Side-chain substitutions in a nanobody against a RelE/ParE family toxin

The target was a RelE/ParE family toxin from a type II toxin-antitoxin system of Coriobacteriia: MRSVEFRPRAAVDIEGIVVYLAYALKMPQAARRTAEELYAAIDRIADNPFSGRVLSDDGLGREYRRILVKRYWVYYSFTDEALAVWRVFHTTQNHDVYGFELLGE

The starting binder was a nanobody, numbered here sequentially along its chain: QVQLVESGGGVVQPGRSLRLSCAASGFIFFVALMGWYRQAPGKQRELVAYIYAYGRDKRYADSVKGRFTISRDNSKNTMYLQMNSLKPEDTAVYYCARLNLRTEKADYWGQGTQVTVSS

Predicted starting complex, target first:
């Protein structure tokens, strides 16, 4: 089973989603469920990382992929040993296939 | 406001175990980056371990790998440190901390709990 590593920005992304749902929309139970569903999906892709759609190959040996979880895209890459979670974006956020690349992480 | 309250420290003989707890309040615990630090007499405070809200993502100082286990129970807003095979050099005040997600450096601290390992 692959280890899972959150890049710092991905952890911030999930915190932002939770804070928005819990405080701005006043939906604390939905915030908790959303976090749980995101984490469960990350467990699943750690075991089957080819299930996400390929976005890009950086030419240096890593494919960048995404998977849809509710209304959120989870952007990730992986090796045989580890899954790296890079970003988590709501589907309505304005981002391209390189939103991932803009962070340099 | 943010509160972090440690418990479970004490005086033990080498080779024994202790379990520290950190009760957290004043923030959304289940998305927070949490950690344990320690400060031995005459030394600087040092990171022992930290744990992401996704509980499989954990990091340890080399000096404690294989002996200490960090964990969390998000339903209880509580973080733990299981300390096995304790050594005299583990003697320190242990601090619960919330870490800034962007810098991975502590931005809030508890009051600390004393752990003393002596024969």
């Amino acid at each position: 089973m692959r280890s899972v590593e959150f890049r710092p920005r991905a952890a911030v992304d999930i915190e932002g989603i939770v804070v928005y749902l819990a405080y701005a929309l006043k939906m604390p139970q939905a915030a908790r469920r959303t976090a749980e569903e995101l984490y469960a999906a990350i467990d699943r892709i750690a075991d089957n990382p080819f299930s996400g759609r390929v976005l890009s190959d950086d030419g240096l040996g890593r494919e960048y992929r995404r998977i849809l979880v509710k209304r959120y895209w989870v952007y990730y890459s992986f090796t045989d040993e580890a899954l790296a979670v890079w970003r988590v974006f709501h589907t309505t956020q304005n981002h391209d296939v390189y939103g991932f690349e803009l962070l340099g992480e | 406001q943010v509160q972090l309250v440690e418990s479970g420290g004490g005086v033990v003989q080498p080779g024994r175990s202790l379990r520290l707890s950190c009760a957290a309040s004043g923030f959304i615990f289940f998305v927070a980056l949490m950690g344990w630090y320690r400060q031995a007499p005459g030394k600087q405070r040092e990171l022992v371990a930290y744990i992401y809200a996704y509980g499989r993502d954990k990091r340890y100082a080399d000096s404690v790998k294989g002996r200490f286990t960090i964990s969390r129970d998000n339903s209880k807003n509580t973080m733990y440190l299981q300390m096995n095979s304790l050594k005299p050099e583990d003697t320190a005040v242990y601090y619960c901390a919330r870490l800034n997600l962007r810098t991975e450096k502590a931005d809030y601290w508890g009051q600390g709990t004393q752990v003393t390992v002596s024969s």

The site spanned a target strand (V4 to F6), the loop before it, and helices that mixed nonpolar residues such as A11, V12 and V18 with the acidic E15 and D43. The binder's CDR1 and CDR3 lay against the helices, while CDR2 reached across to the strand. All structures and binding changes described here were computed predictions, not measurements. Each mutant was made from, and compared with, the best design so far, called the incumbent.

The first mutant carried Y54→N in CDR2, and the predicted effect was strongly negative. The tyrosine had rested against the target's V4, F6, Y39, I42 and D43, hydrogen bonding to the last. With asparagine, no reliable complex emerged, suggesting that a small amide could not fill this largely nonpolar space.

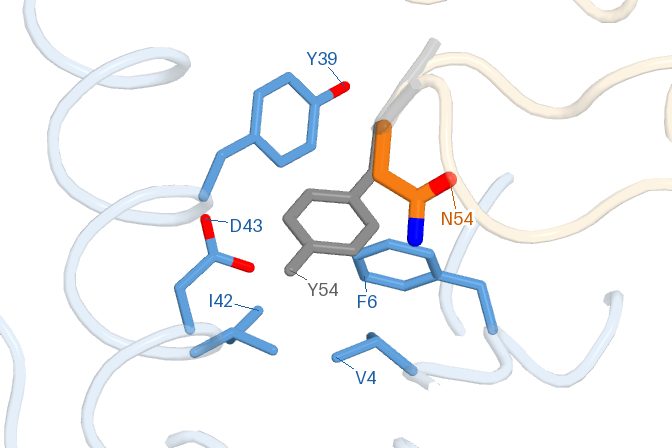
Y54→N, with the old side chain gray, the new one orange, and target residues V4, F6, Y39, I42 and D43 blue. The close-ups each come from a single predicted structure, whose polar contacts are dashed; the text follows the consensus of the predictions, so the two can differ.

In CDR3, L101→M was predicted to be damaging. Leucine had touched the target's A11, V12 and E15. Methionine lost V12, and binder I28 also parted from target V19. A branched side chain may have fitted this helical surface better than a flexible, linear one.

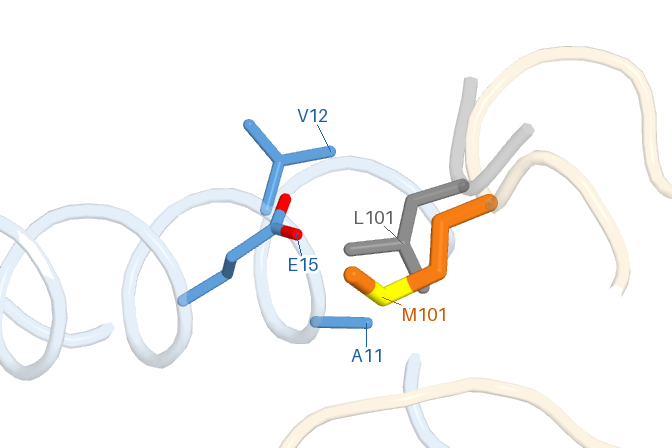
L101→M beside target A11, V12 and E15.

The CDR3 pair L101→K and E104→R had a positive predicted effect and gave a new incumbent. Lysine gave up target V12 but formed a salt bridge with E15. Arginine hydrogen bonded to the backbone of target F6, where glutamate had made no lasting contact. Binder D57 settled against the strand, while I28, Y54 and R102 lost some packing. Because the substitutions came together, this mutant could credit neither alone.

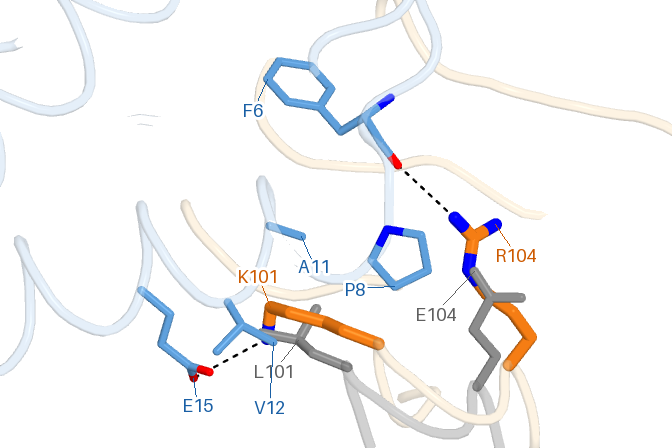
L101→K and E104→R with target F6, P8, A11, V12 and E15.

K101→A was predicted to be tolerated, leaving the incumbent in place. Alanine kept target A11 but lost E15 and its salt bridge. Elsewhere, binder R59 paired with target E5, and binder R104 met target P8. Either the lysine's salt bridge was worth little, or these gains offset its loss.

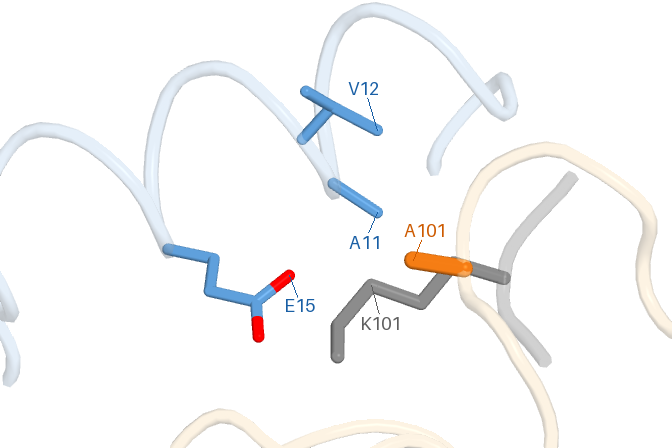
K101→A beside target A11, V12 and E15.

For R56→F in CDR2, the predicted effect was about neutral, and arginine was retained. It had touched the target's M1 and V4, hydrogen bonded to the backbone at R2 and D43, and formed salt bridges with D43 and D47. Phenylalanine instead lay against target V4, F6 and Y39, amid shifts in neighboring contacts. Aromatic packing apparently could replace the polar network.

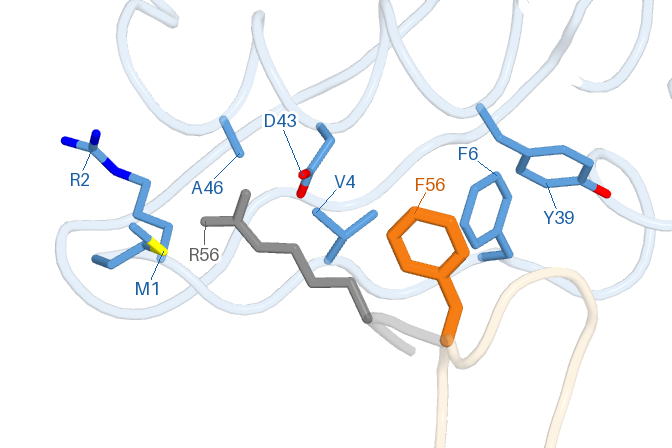
R56→F among target M1, R2, V4, F6, Y39 and D43.

Next door, D57→V was predicted to be severely damaging. Aspartate had run along target V4, E5 and F6, with a hydrogen bond to the F6 backbone. The mutant could not be placed with confidence, possibly because valine's side chain cannot make that bond.

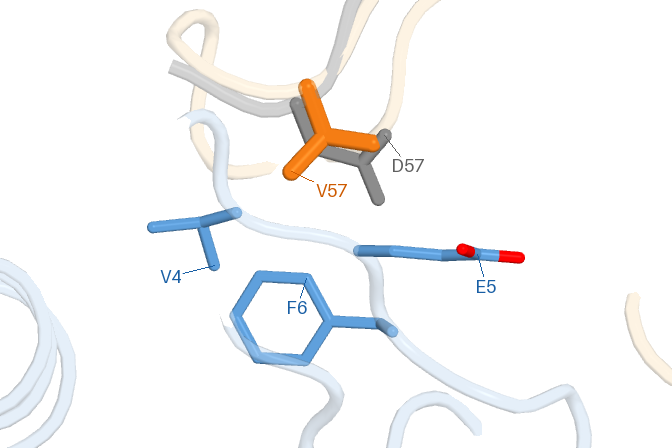
D57→V against target V4, E5 and F6.

A large negative effect was predicted for R56→V. Arginine's network around target R2 and D43 gave way to an uncertain binding arrangement. Since phenylalanine had been tolerated, valine's short reach seemed a likelier cause than lost charge alone.

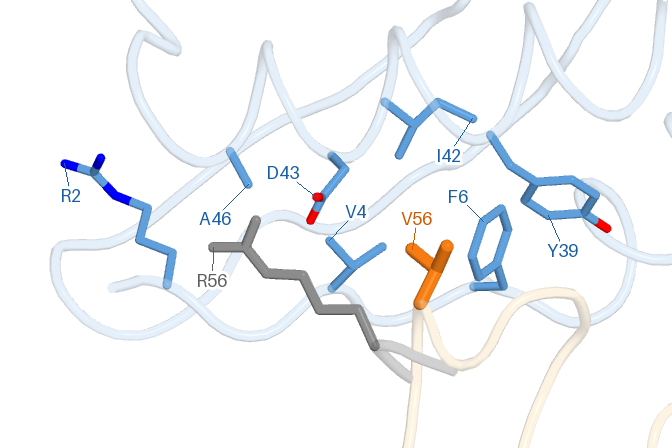
R56→V near target R2, V4, F6, Y39 and D43.

Combining Y52→L with D57→W in CDR2 was predicted to be very damaging. Y52 had contacted target F6 and A11, and D57 had bonded to the strand's backbone. The mutant had no dependable pose. Crowding by tryptophan or loss of the tyrosine ring could have been responsible, but their effects were not separable.

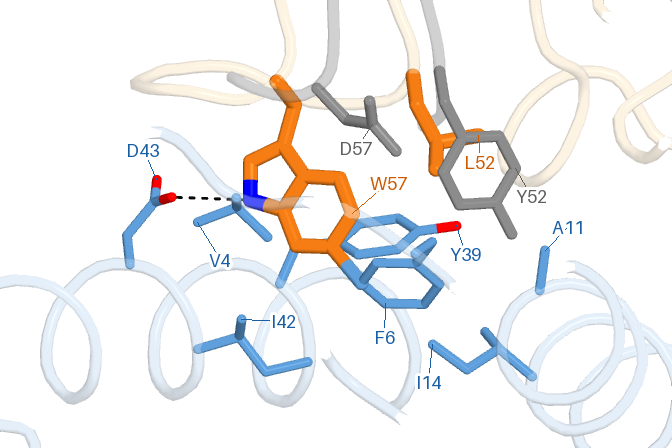
Y52→L and D57→W with target V4, F6, A11, I14 and Y39.

With R56→E, the predicted effect was sharply negative, and no convincing complex was obtained. The substitution reversed a charge that had paired with target D43 and D47, so repulsion between carboxylates was a plausible explanation.

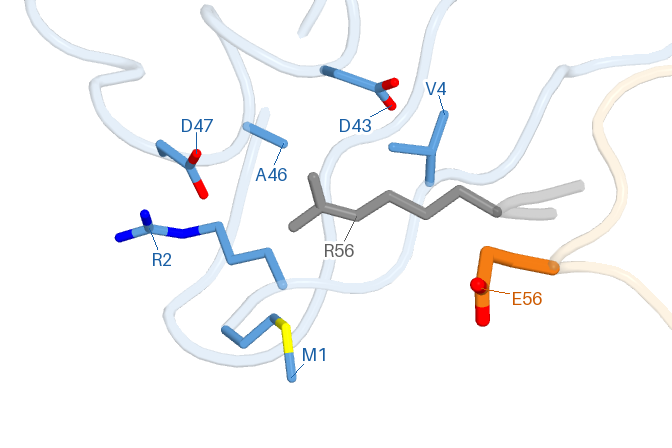
R56→E near target M1, R2, D43 and D47.

R56→S was predicted to be highly damaging. Serine only grazed target V4 and F6 and kept none of arginine's polar bonds. Binder Y52 gained a hydrogen bond to target Y39 as binder F30 lost its own, and Y54's packing shifted from target D43 to E36. Taken together, the mutants suggested that position 56 needed a large side chain without negative charge.

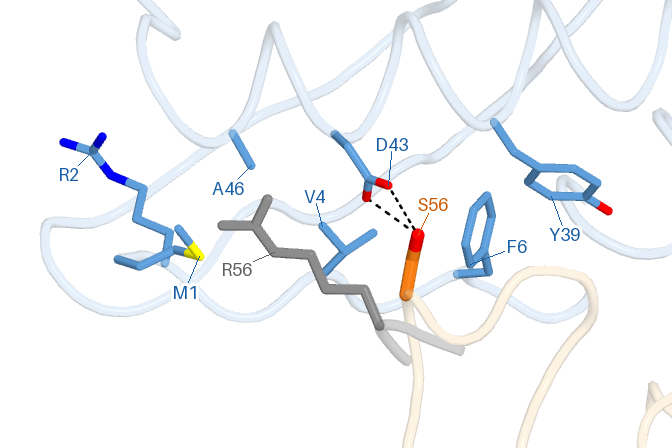
R56→S among target M1, R2, V4, F6, Y39 and D43.

In CDR1, V31→K had a strongly negative predicted effect. Valine had sat against target E15 and V18. Although lysine could in principle pair with E15, the mutant found no well-defined pose, perhaps because the space suited only a compact, nonpolar group.

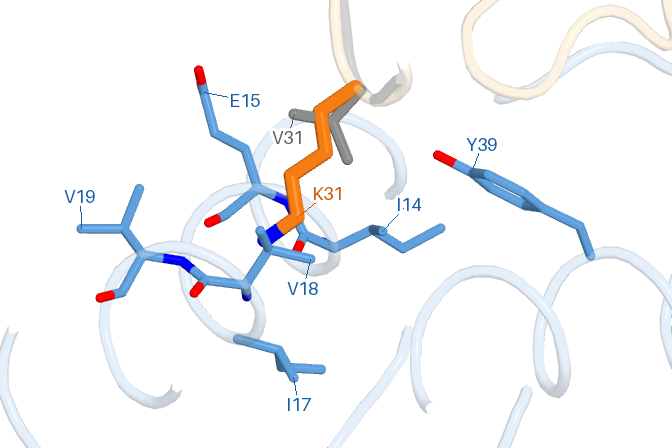
V31→K laid onto the earlier design's pose, with target I14, E15, V18, V19 and Y39.

R59→S in CDR2 was predicted to be advantageous, and this mutant became the incumbent. Arginine, salt-bridged to target E5 in the starting design, had by now only brushed it, and serine made no persistent contact. Binder Y54 gained packing on target V4 and I42, and binder R102 on target V12, while R56 lost some contacts. Removing a long, little-used side chain may have let the loop settle, though the contacts offered no clear explanation.

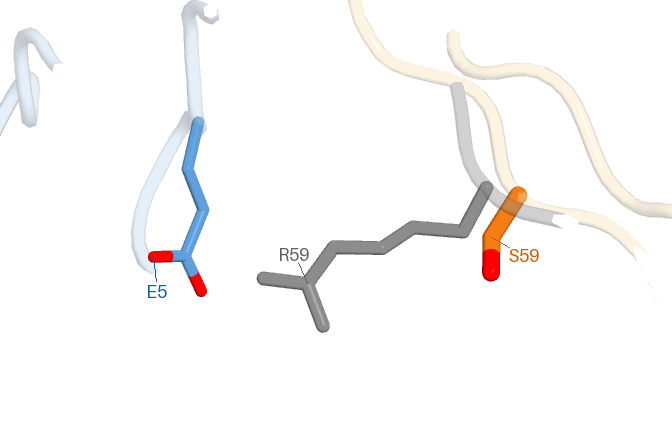
R59→S beside target E5.

On this new background, Y54→N was predicted to be severely damaging. As before, removing the ring that lay among target V4, F6, Y39 and I42 and bonded to D43 left no trustworthy pose. The dependence on tyrosine had apparently outlasted the changes elsewhere.

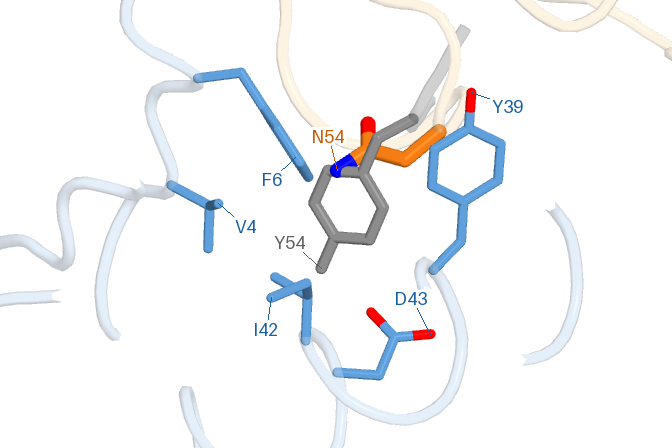
Y54→N laid onto the earlier design's pose, with target V4, F6, Y39, I42 and D43.

The predicted effect of F30→S in CDR1 was large and negative. Serine preserved the backbone hydrogen bond to target Y39 but lost all of the ring's packing against V18, A31, R32 and A35. This pointed to burial of the side chain as the position's main contribution.

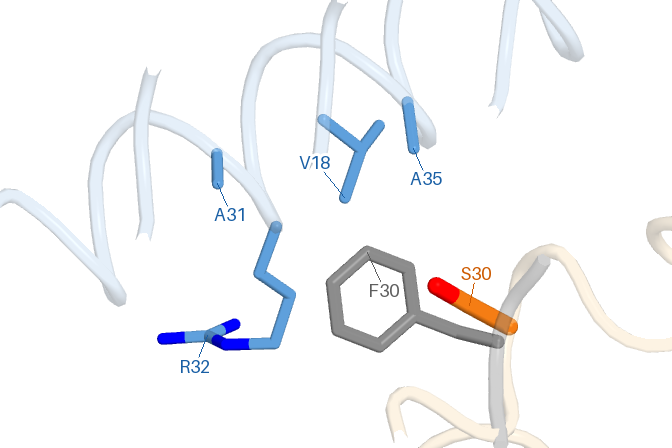
F30→S with target V18, A31, R32 and A35.

A mutant joining V31→R in CDR1 to K101→F in CDR3 was predicted to be very damaging. Both original residues had touched target E15, and the new pair yielded no reliable complex. The result with lysine at 31 made arginine a suspect, but phenylalanine's own effect remained unknown.

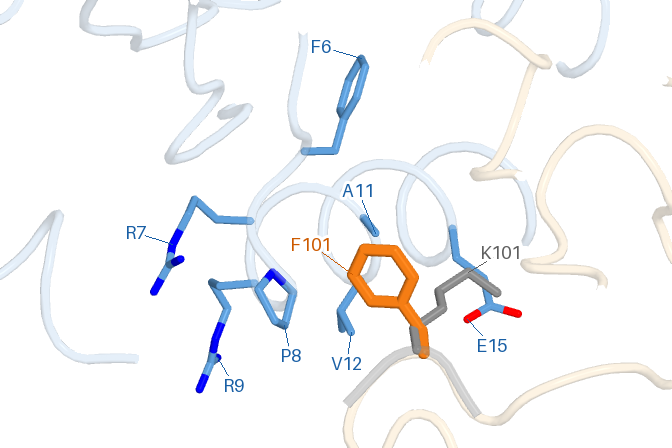
K101→F laid onto the earlier design's pose, with target P8, A11, V12 and E15.

K101→L had a positive predicted effect and was carried forward. Restoring the starting leucine sacrificed the salt bridge to target E15 but recovered packing on V12, alongside A11 and E15. Binder R104 also gained target P8, while binder R102 lost V12. Nonpolar fit seemed to matter more here than charge pairing, which hinted that R104 had driven the earlier gain of the CDR3 pair.

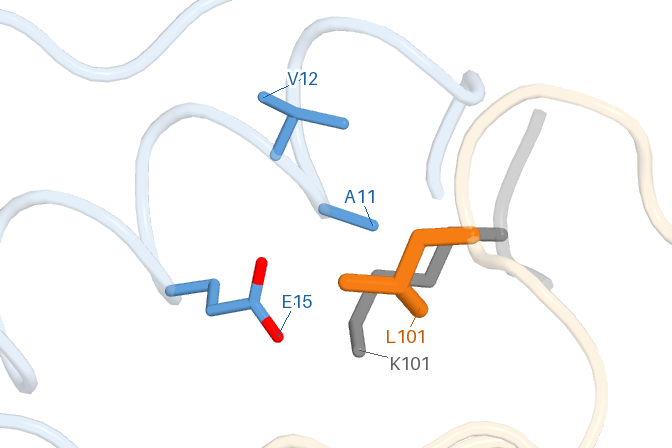
K101→L beside target A11, V12 and E15.

This mutant ranked best overall. It differed from the start only by R59→S and E104→R, had a confidently modelled interface, and was predicted to bind far better. Its sequence was: QVQLVESGGGVVQPGRSLRLSCAASGFIFFVALMGWYRQAPGKQRELVAYIYAYGRDKSYADSVKGRFTISRDNSKNTMYLQMNSLKPEDTAVYYCARLNLRTRKADYWGQGTQVTVSS

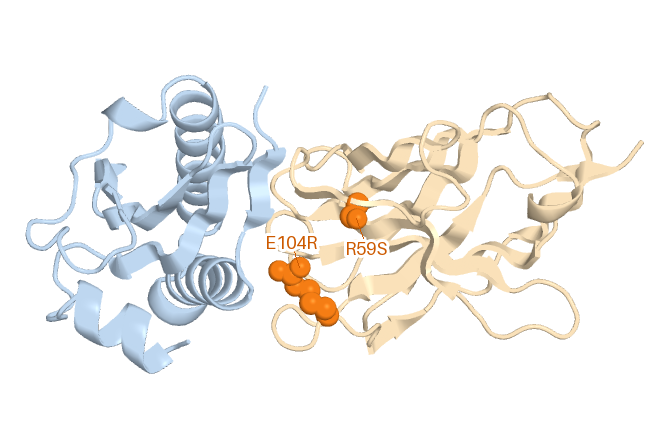
The whole final complex, with the target pale blue, the binder pale orange, and the changed side chains S59 and R104 as orange spheres.

Against this target, the predictions favored an interface carried by aromatic binder residues at 30 and 54, with F30 on the helical surface and Y54 between strand and helix. They also favored a compact, nonpolar valine at 31 and leucine at 101. Along the target's strand, the preferred design used binder D57 and R104 to hydrogen bond to the F6 backbone, although R104 was never tested alone. Position 56 called for a large side chain, either arginine or phenylalanine, whereas a small serine was preferred at 59. The predictions argued against shrinking the aromatic anchors, placing a long cation at 31, using a short or acidic residue at 56, or trading the aspartate at 57 for a nonpolar side chain.